The starting design was a 76-residue minibinder against the epsilon chain of ATP synthase from Planctomycetota, and it had no reliably defined position on that target. All structures and outcomes here were computed, and none was tested experimentally.

Target: MGPPRADRLGVPAERSRRAPVSTFRCAIVTPTEQVLDEDVTEVEFPQWDGQRGLLKSAAPFVGRLGVGLLRIRTSSNGDKEFLLNGGFAELHDDKLVLLADEIMARDALDAVEAKKRLDAAIEALTQAGIHDLEARDRLDRERQVATAAVALSSNG

Starting design: SSERKRRVIRKTPSLDNLLVEILELALEKESYEKAFRIAYQLIVNKERLEVEPGVDPDAEVEVEVDEDGEVEVEPV

In silico complex, binder last:
């Protein structure tokens, strides 16, 4: 239990022992479907420069998503974890929308397929010309995604 | 240049607010693929304009979208 949230004047709110957990709306969409649309208490997602956590009343923003673990604590349906690969996050009026290029539930990851993906990515980088920067960036992203998939499928 | 099949959505000083509006409409109508196409291009254009020499960061921009969801953003 953390300290009470300070309000505008910096005065702490009452000490919260049994206060309801504050929620905000989170939607996750891909180009083909909506993966989630629920009230949540916390979202942790990858950005290009590291992992970012959000609670209710976070400042509005729009930003790019990175590669890695997306963790969502729902108000009613337990914690959900996903491998996220790219996209955008938008937070406005306490509604978070994650537009995910590729997303897969952690428990749906297949360790054998993840390892094949990683081996293929490493081979592709080995074969790529050192001066084709655009191809190397794309292949490096694929290696990162495959690396994350292996890690998440192994840590069960 | 001759005409392109484009529709002006708006002139706006805030691509972030336009993105919010488009995403909300797309979610309401379950038009996820279109939302993705437009969102990607708005973010890319926002990043381009932030580093473009001679562009006032507070300048109003004109946003055009064609029938294929291709987006063009130009400072006014």

Changes were made to the binder and judged against the working design, the best one so far, which at first was the starting design.

With Y32E, in the binder's second helix, the design was predicted to bind worse. An aromatic ring gave way to a negatively charged side chain, but neither version docked convincingly, so contacts could not explain the decline. Tyr32 stayed.

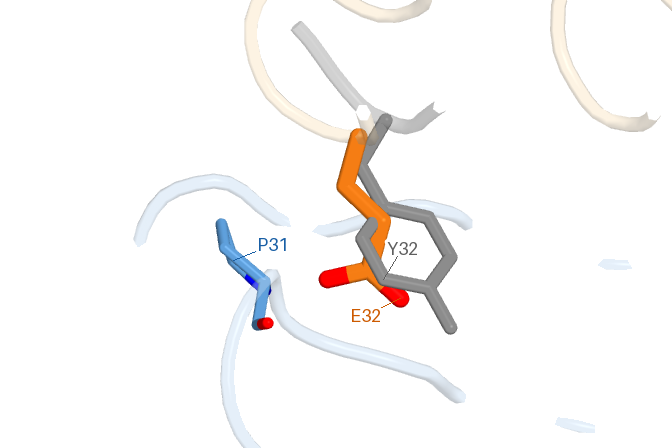
Y32E near the target's Pro31, with the old binder laid onto the new pose, the old side chain gray, the new one orange and target residues blue. Each close-up shows one of several predicted models, with close polar atoms joined by dashes; only those that persist from model to model count as bonds in the text.

I43Q, further along the same helix, left predicted binding about the same. The polar Gln43 rested against the target's Phe88, whereas Ile43 had had no settled placement. That contact brought no evident benefit, and the change was not kept.

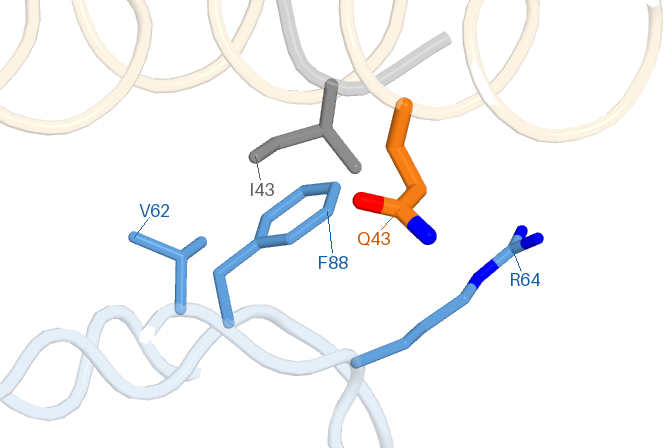
I43Q with the target's Val62, Arg64 and Phe88.

The design carrying V20A, in the first helix, was predicted to bind far better. The binder now took up a defined position, with Ala20 against Glu90 and His92 on a target strand. A lone methyl group probably let the helix approach more closely than branched valine had, and alanine also favors helix formation. This became the working design.

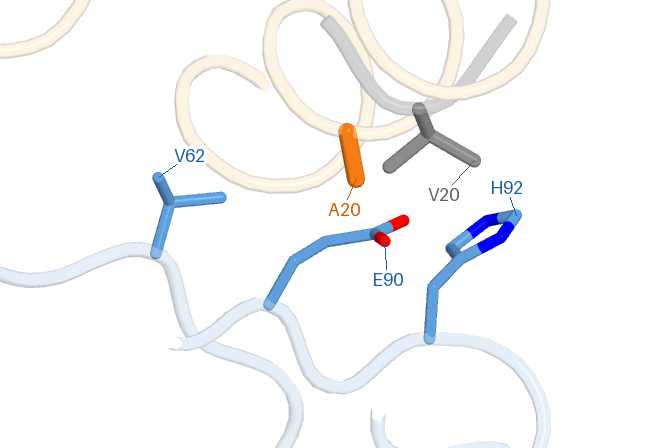
V20A with the target's Val62, Glu90 and His92.

R37K and A39G, both in the second helix, together gave a design predicted to bind better. Neither arginine nor lysine at 37 made lasting contact with the target. Ala39 had leaned on the target's Phe88, which Gly39 only grazed. Meanwhile the binder's Leu23 reached Phe88, its Tyr32 reached the target's Gln34, and its Tyr40 gained a hydrogen bond to the backbone of the target's Gly87. Removing the methyl may have let the helices settle around Phe88, though neither change was tried alone. Both were carried forward.

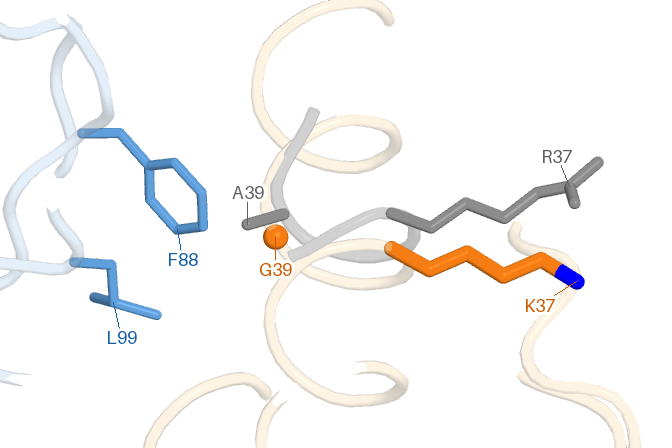
A39G and R37K with the target's Phe88 and Leu99.

Combining E24K in the first helix with E47R in the second made the design bind far worse in the prediction. Glu24 had sat close to the like charge of the target's Glu90, while Glu47 had lain against the target's Arg64 and formed a salt bridge with it. After both charge reversals the binder had no dependable placement. Putting arginine opposite arginine was a plausible cause, but the lysine could also have contributed. Both changes were dropped.

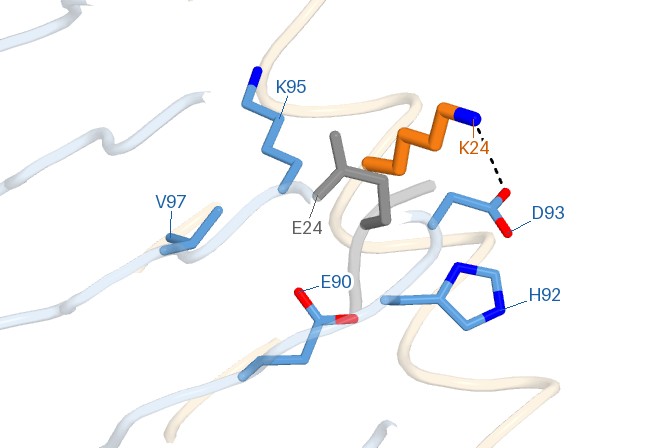
E24K with the target's Glu90, His92, Asp93, Lys95 and Val97.

L19E, in the first helix, was also predicted to bind far worse. Leu19 had only brushed the target's Val62, yet with Glu19 the docking became uncertain. So light a contact hardly explained the loss. The leucine may have supported the binder's own core, or a charge may have been costly beside a nonpolar part of the interface. Leu19 was retained.

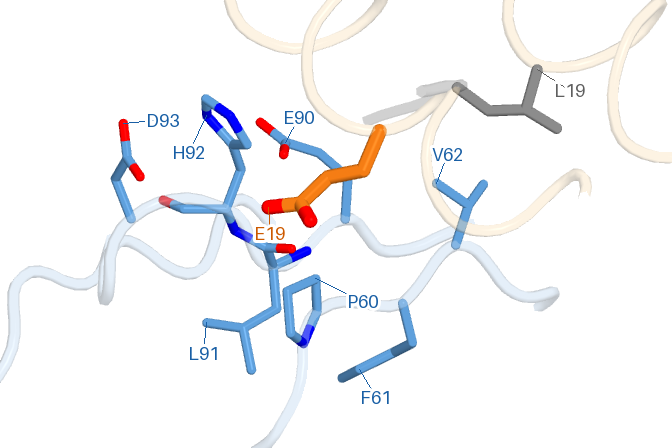
L19E laid onto the earlier design's pose, with target residues including Pro60, Phe61, Val62 and Glu90.

A design with E24A and F36V was predicted to bind far worse. Ala24 removed the like charge beside the target's Glu90 and touched its His92. In the second helix, Phe36 had spread across the target's Val29, Thr30, Pro31, Leu99 and Ala100, whereas Val36 met only Phe88. The binder's Leu27 and Tyr32 picked up the target's Leu99, but Tyr32 left the target's Glu33 and Gln34, and the binder's own Glu33 left the target's Pro31. Valine was probably too small for this broad, largely nonpolar patch, although Ala24 could not be cleared of a role. Neither change was kept.

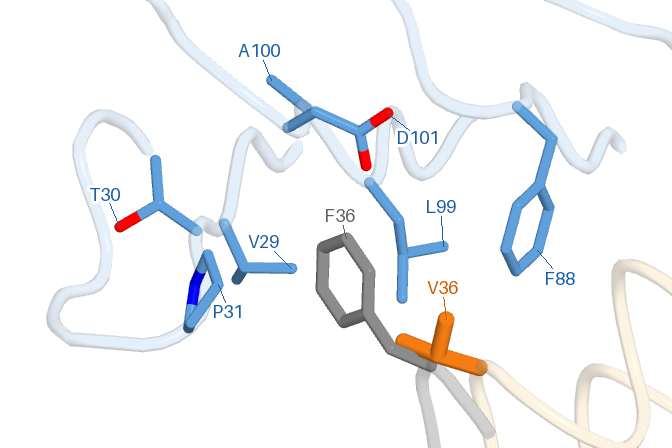
F36V with target residues including Val29, Pro31, Phe88, Leu99 and Ala100.

R7K with L23I improved predicted binding. Position 7, in the binder's first strand, had no consistent target contact with either side chain. In the first helix, Ile23 kept the leucine's contacts with the target's Phe88, Glu90 and Leu99 and added Val62. The binder's Asp16 also came against Val62 and hydrogen-bonded to its backbone, and Leu27 reached Leu99. Glu47 lost its packing against the target's Arg64 but kept the salt bridge. Isoleucine's branching may have fitted this hydrophobic surface better, though its effect was not separated from that of Lys7. The working design took both changes.

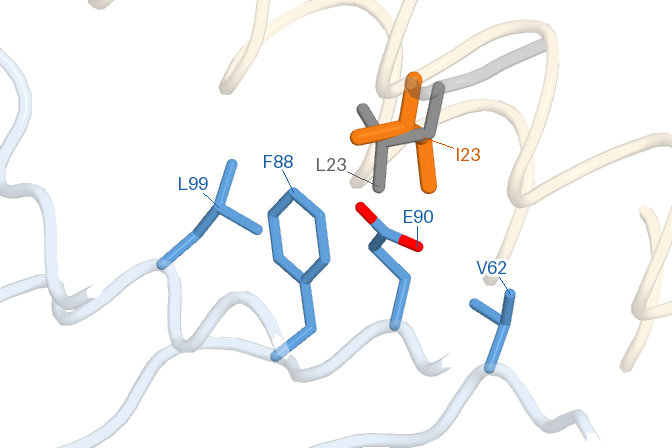
L23I with the target's Val62, Phe88, Glu90 and Leu99.

Y32H made essentially no difference to predicted binding. Like tyrosine, His32 lay on the target's Val29, Pro31 and Glu33. It gave up the target's Gln34 and formed a hydrogen bond to the backbone of Thr30 there, while the binder's Glu33 lost its backbone hydrogen bond to Pro31. The smaller ring appeared to do a similar job, with gains and losses roughly balancing. Tyr32 remained.

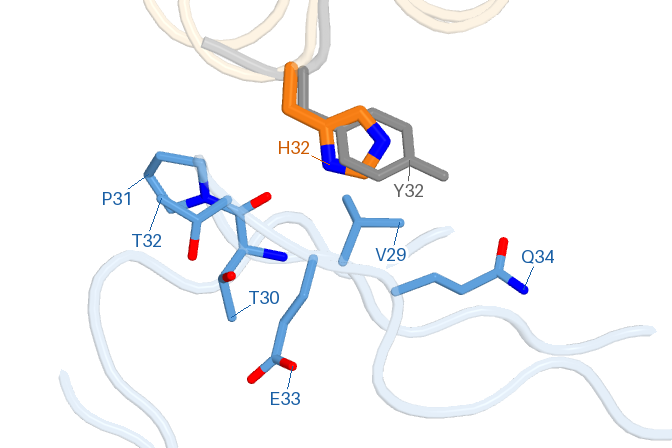
Y32H with the target's stretch from Val29 to Gln34.

When Y32R was paired with E47R, the design was predicted to bind far worse. Tyr32 had covered the target's Val29, Pro31, Glu33 and Gln34, and Glu47 had paired with its Arg64. With arginine at both ends of the second helix, no reliable docking remained. Repulsion from Arg64 was again a likely factor, but the missing ring may have mattered too. Both changes were discarded.

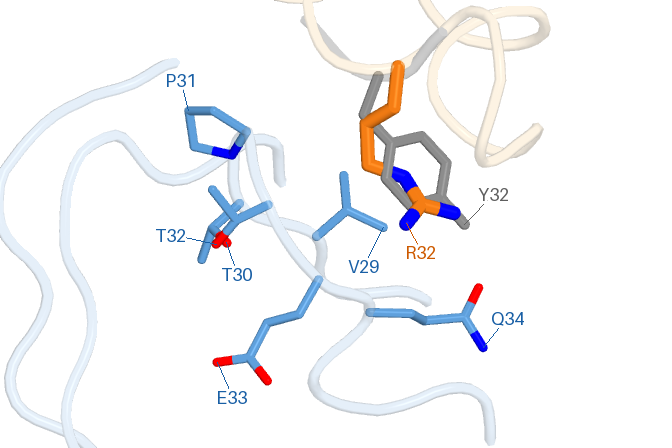
Y32R with the target's Val29, Thr30, Pro31, Thr32, Glu33 and Gln34.

Far worse binding was predicted for F36I with G39F, which left the binder without a settled position. Isoleucine replaced the ring that had spanned the target's Pro31 and Leu99, and a bulky ring appeared where Gly39 had just skimmed the target's Phe88. Underfilling the first site, crowding the second, or both could have been responsible. The working design was unchanged.

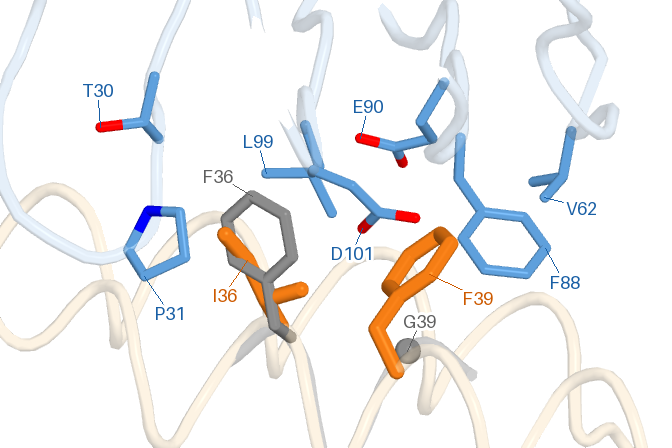
F36I and G39F with target residues including Pro31, Val62, Phe88 and Leu99.

The design with E21L, in the first helix, was predicted to bind about as well as the working design. Glu21 had rested on the target's His92, and Leu21 made only glancing contact with it. Neither the charge nor the closer contact seemed to count for much here. Glu21 stayed.

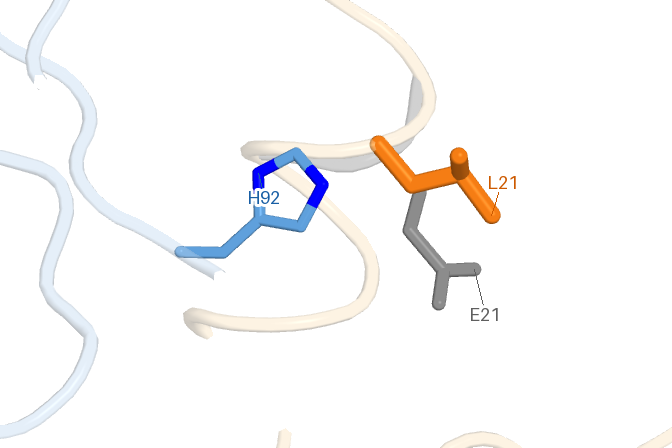
E21L with the target's His92.

Y32T and Y40L together were predicted to bind worse. Thr32 kept only the target's Pro31. Tyr40 had lain on the target's Gly87, Phe88 and Asp101, hydrogen-bonding to the Gly87 backbone and to Asp101. Leu40, with no hydroxyl, could form neither bond and only brushed Arg64 and Phe88. The binder's Ile43 gained the target's Gly63, but Asp16 lost its packing on Val62 and the binder's Glu33 lost its backbone bond to Pro31. Either tyrosine could have accounted for the decline, and both were retained.

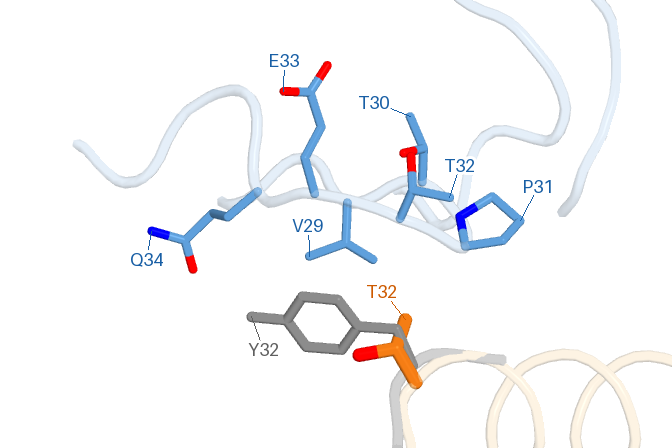
Y32T with the target's residues Val29 through Gln34.

With A20P and E24T in the first helix, predicted binding was far worse. Ala20 and Glu24 had each touched the target's Glu90 and His92. Pro20 kept only His92, and Thr24 scarcely reached Glu90. The binder's Asp16 and Ile23 also lost their packing on the target's Val62, and Asn17 left its Pro60. Proline lacks a backbone amide hydrogen and threonine is a weak helix former, so the pair probably distorted the helix. Neither was adopted.

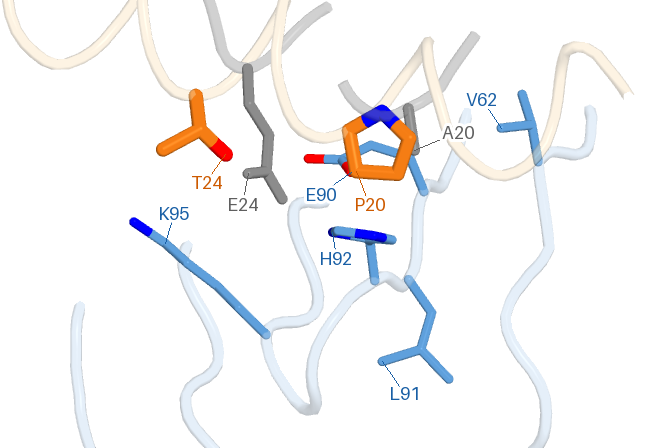
A20P and E24T with the target's Val62, Glu90, Leu91, His92 and Lys95.

N17L in the first helix and V44I in the second left predicted binding roughly level. Leu17 sat on the target's loop residue Pro60 as asparagine had, and Ile44 grazed the target's Arg64 as valine had. The binder's Asp16 lost its packing on the target's Val62. The added nonpolar bulk found no new partner, and the pair was not kept.

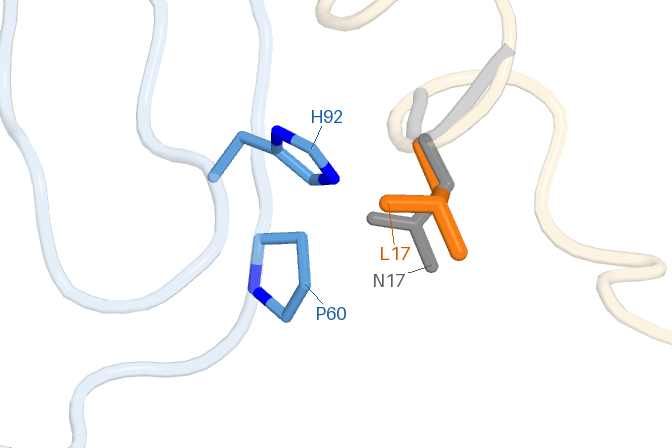
N17L with the target's Pro60 and His92.

A design combining A20V with I43V was predicted to bind worse. Val20 still touched the target's Glu90 and His92, while the shorter Val43 kept Arg64 and Phe88 but no longer reached Val62. The binder's Asp16 lost both its packing and its hydrogen bond at Val62, and Asn17 came off the target's Pro60. This fitted the earlier inference that valine at 20 held the helix away, although Val43 may have shared the cost. Both changes were set aside.

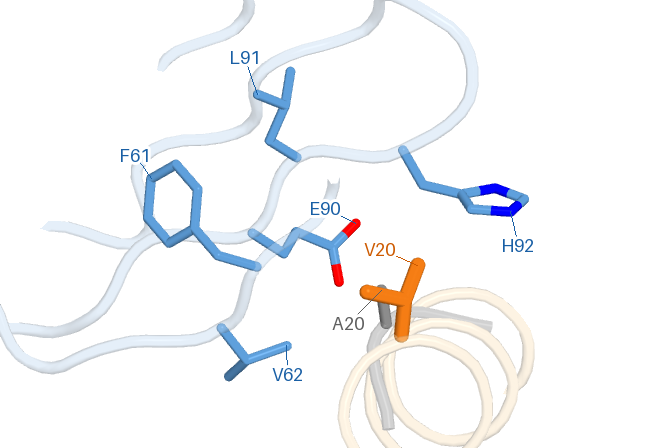
A20V with the target's Phe61, Val62, Glu90, Leu91 and His92.

The best design overall carried R7K, V20A, L23I, R37K and A39G. It had a confidently modelled interface and was predicted to bind far better than the starting design.

Final design: SSERKRKVIRKTPSLDNLLAEIIELALEKESYEKAFKIGYQLIVNKERLEVEPGVDPDAEVEVEVDEDGEVEVEPV

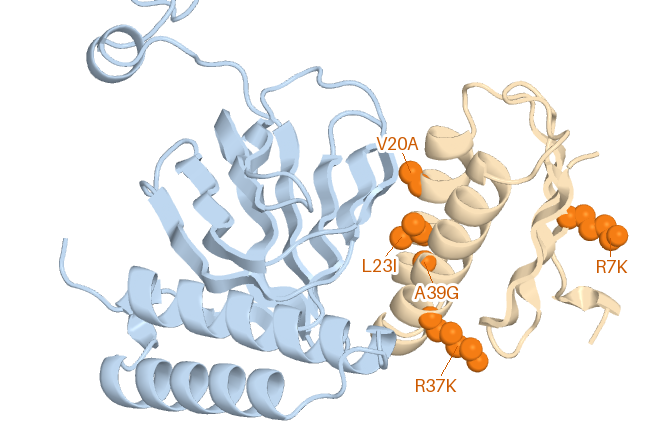
The whole final complex, with the target pale blue, the binder pale orange and the side chains that differ from the start as orange spheres.

The predictions favored two helices laid across the target's strands around Val62, Phe88 and Leu99. The clearest preference was for a small, helix-friendly alanine at binder position 20, facing the target's Glu90 and His92. Hydrophobic Ile23, Leu27 and Ile43 covered the central surface, and Leu19 needed to stay despite its light contact. Mostly on the evidence of paired changes, the binder also did best with little bulk at 39, a large aromatic at 36, a ring such as tyrosine or histidine at 32, and a hydrogen-bonding tyrosine at 40. Its Asp16 and Lys46 hydrogen-bonded to the backbone of the target's Val62, and its acidic Glu47 paired with the target's Arg64. Binder positions 17, 21 and 44 tolerated the nonpolar replacements tried.

The predictions argued against glutamate at binder positions 19 and 32. Less certainly, they argued against valine or proline at 20, small aliphatic side chains at 36, a bulky ring at 39 and a positive charge at 47. The binder's Glu24 looked unfavorable beside the target's Glu90, yet every design that replaced it, always alongside another change, was predicted to bind far worse, so nothing supported removing it.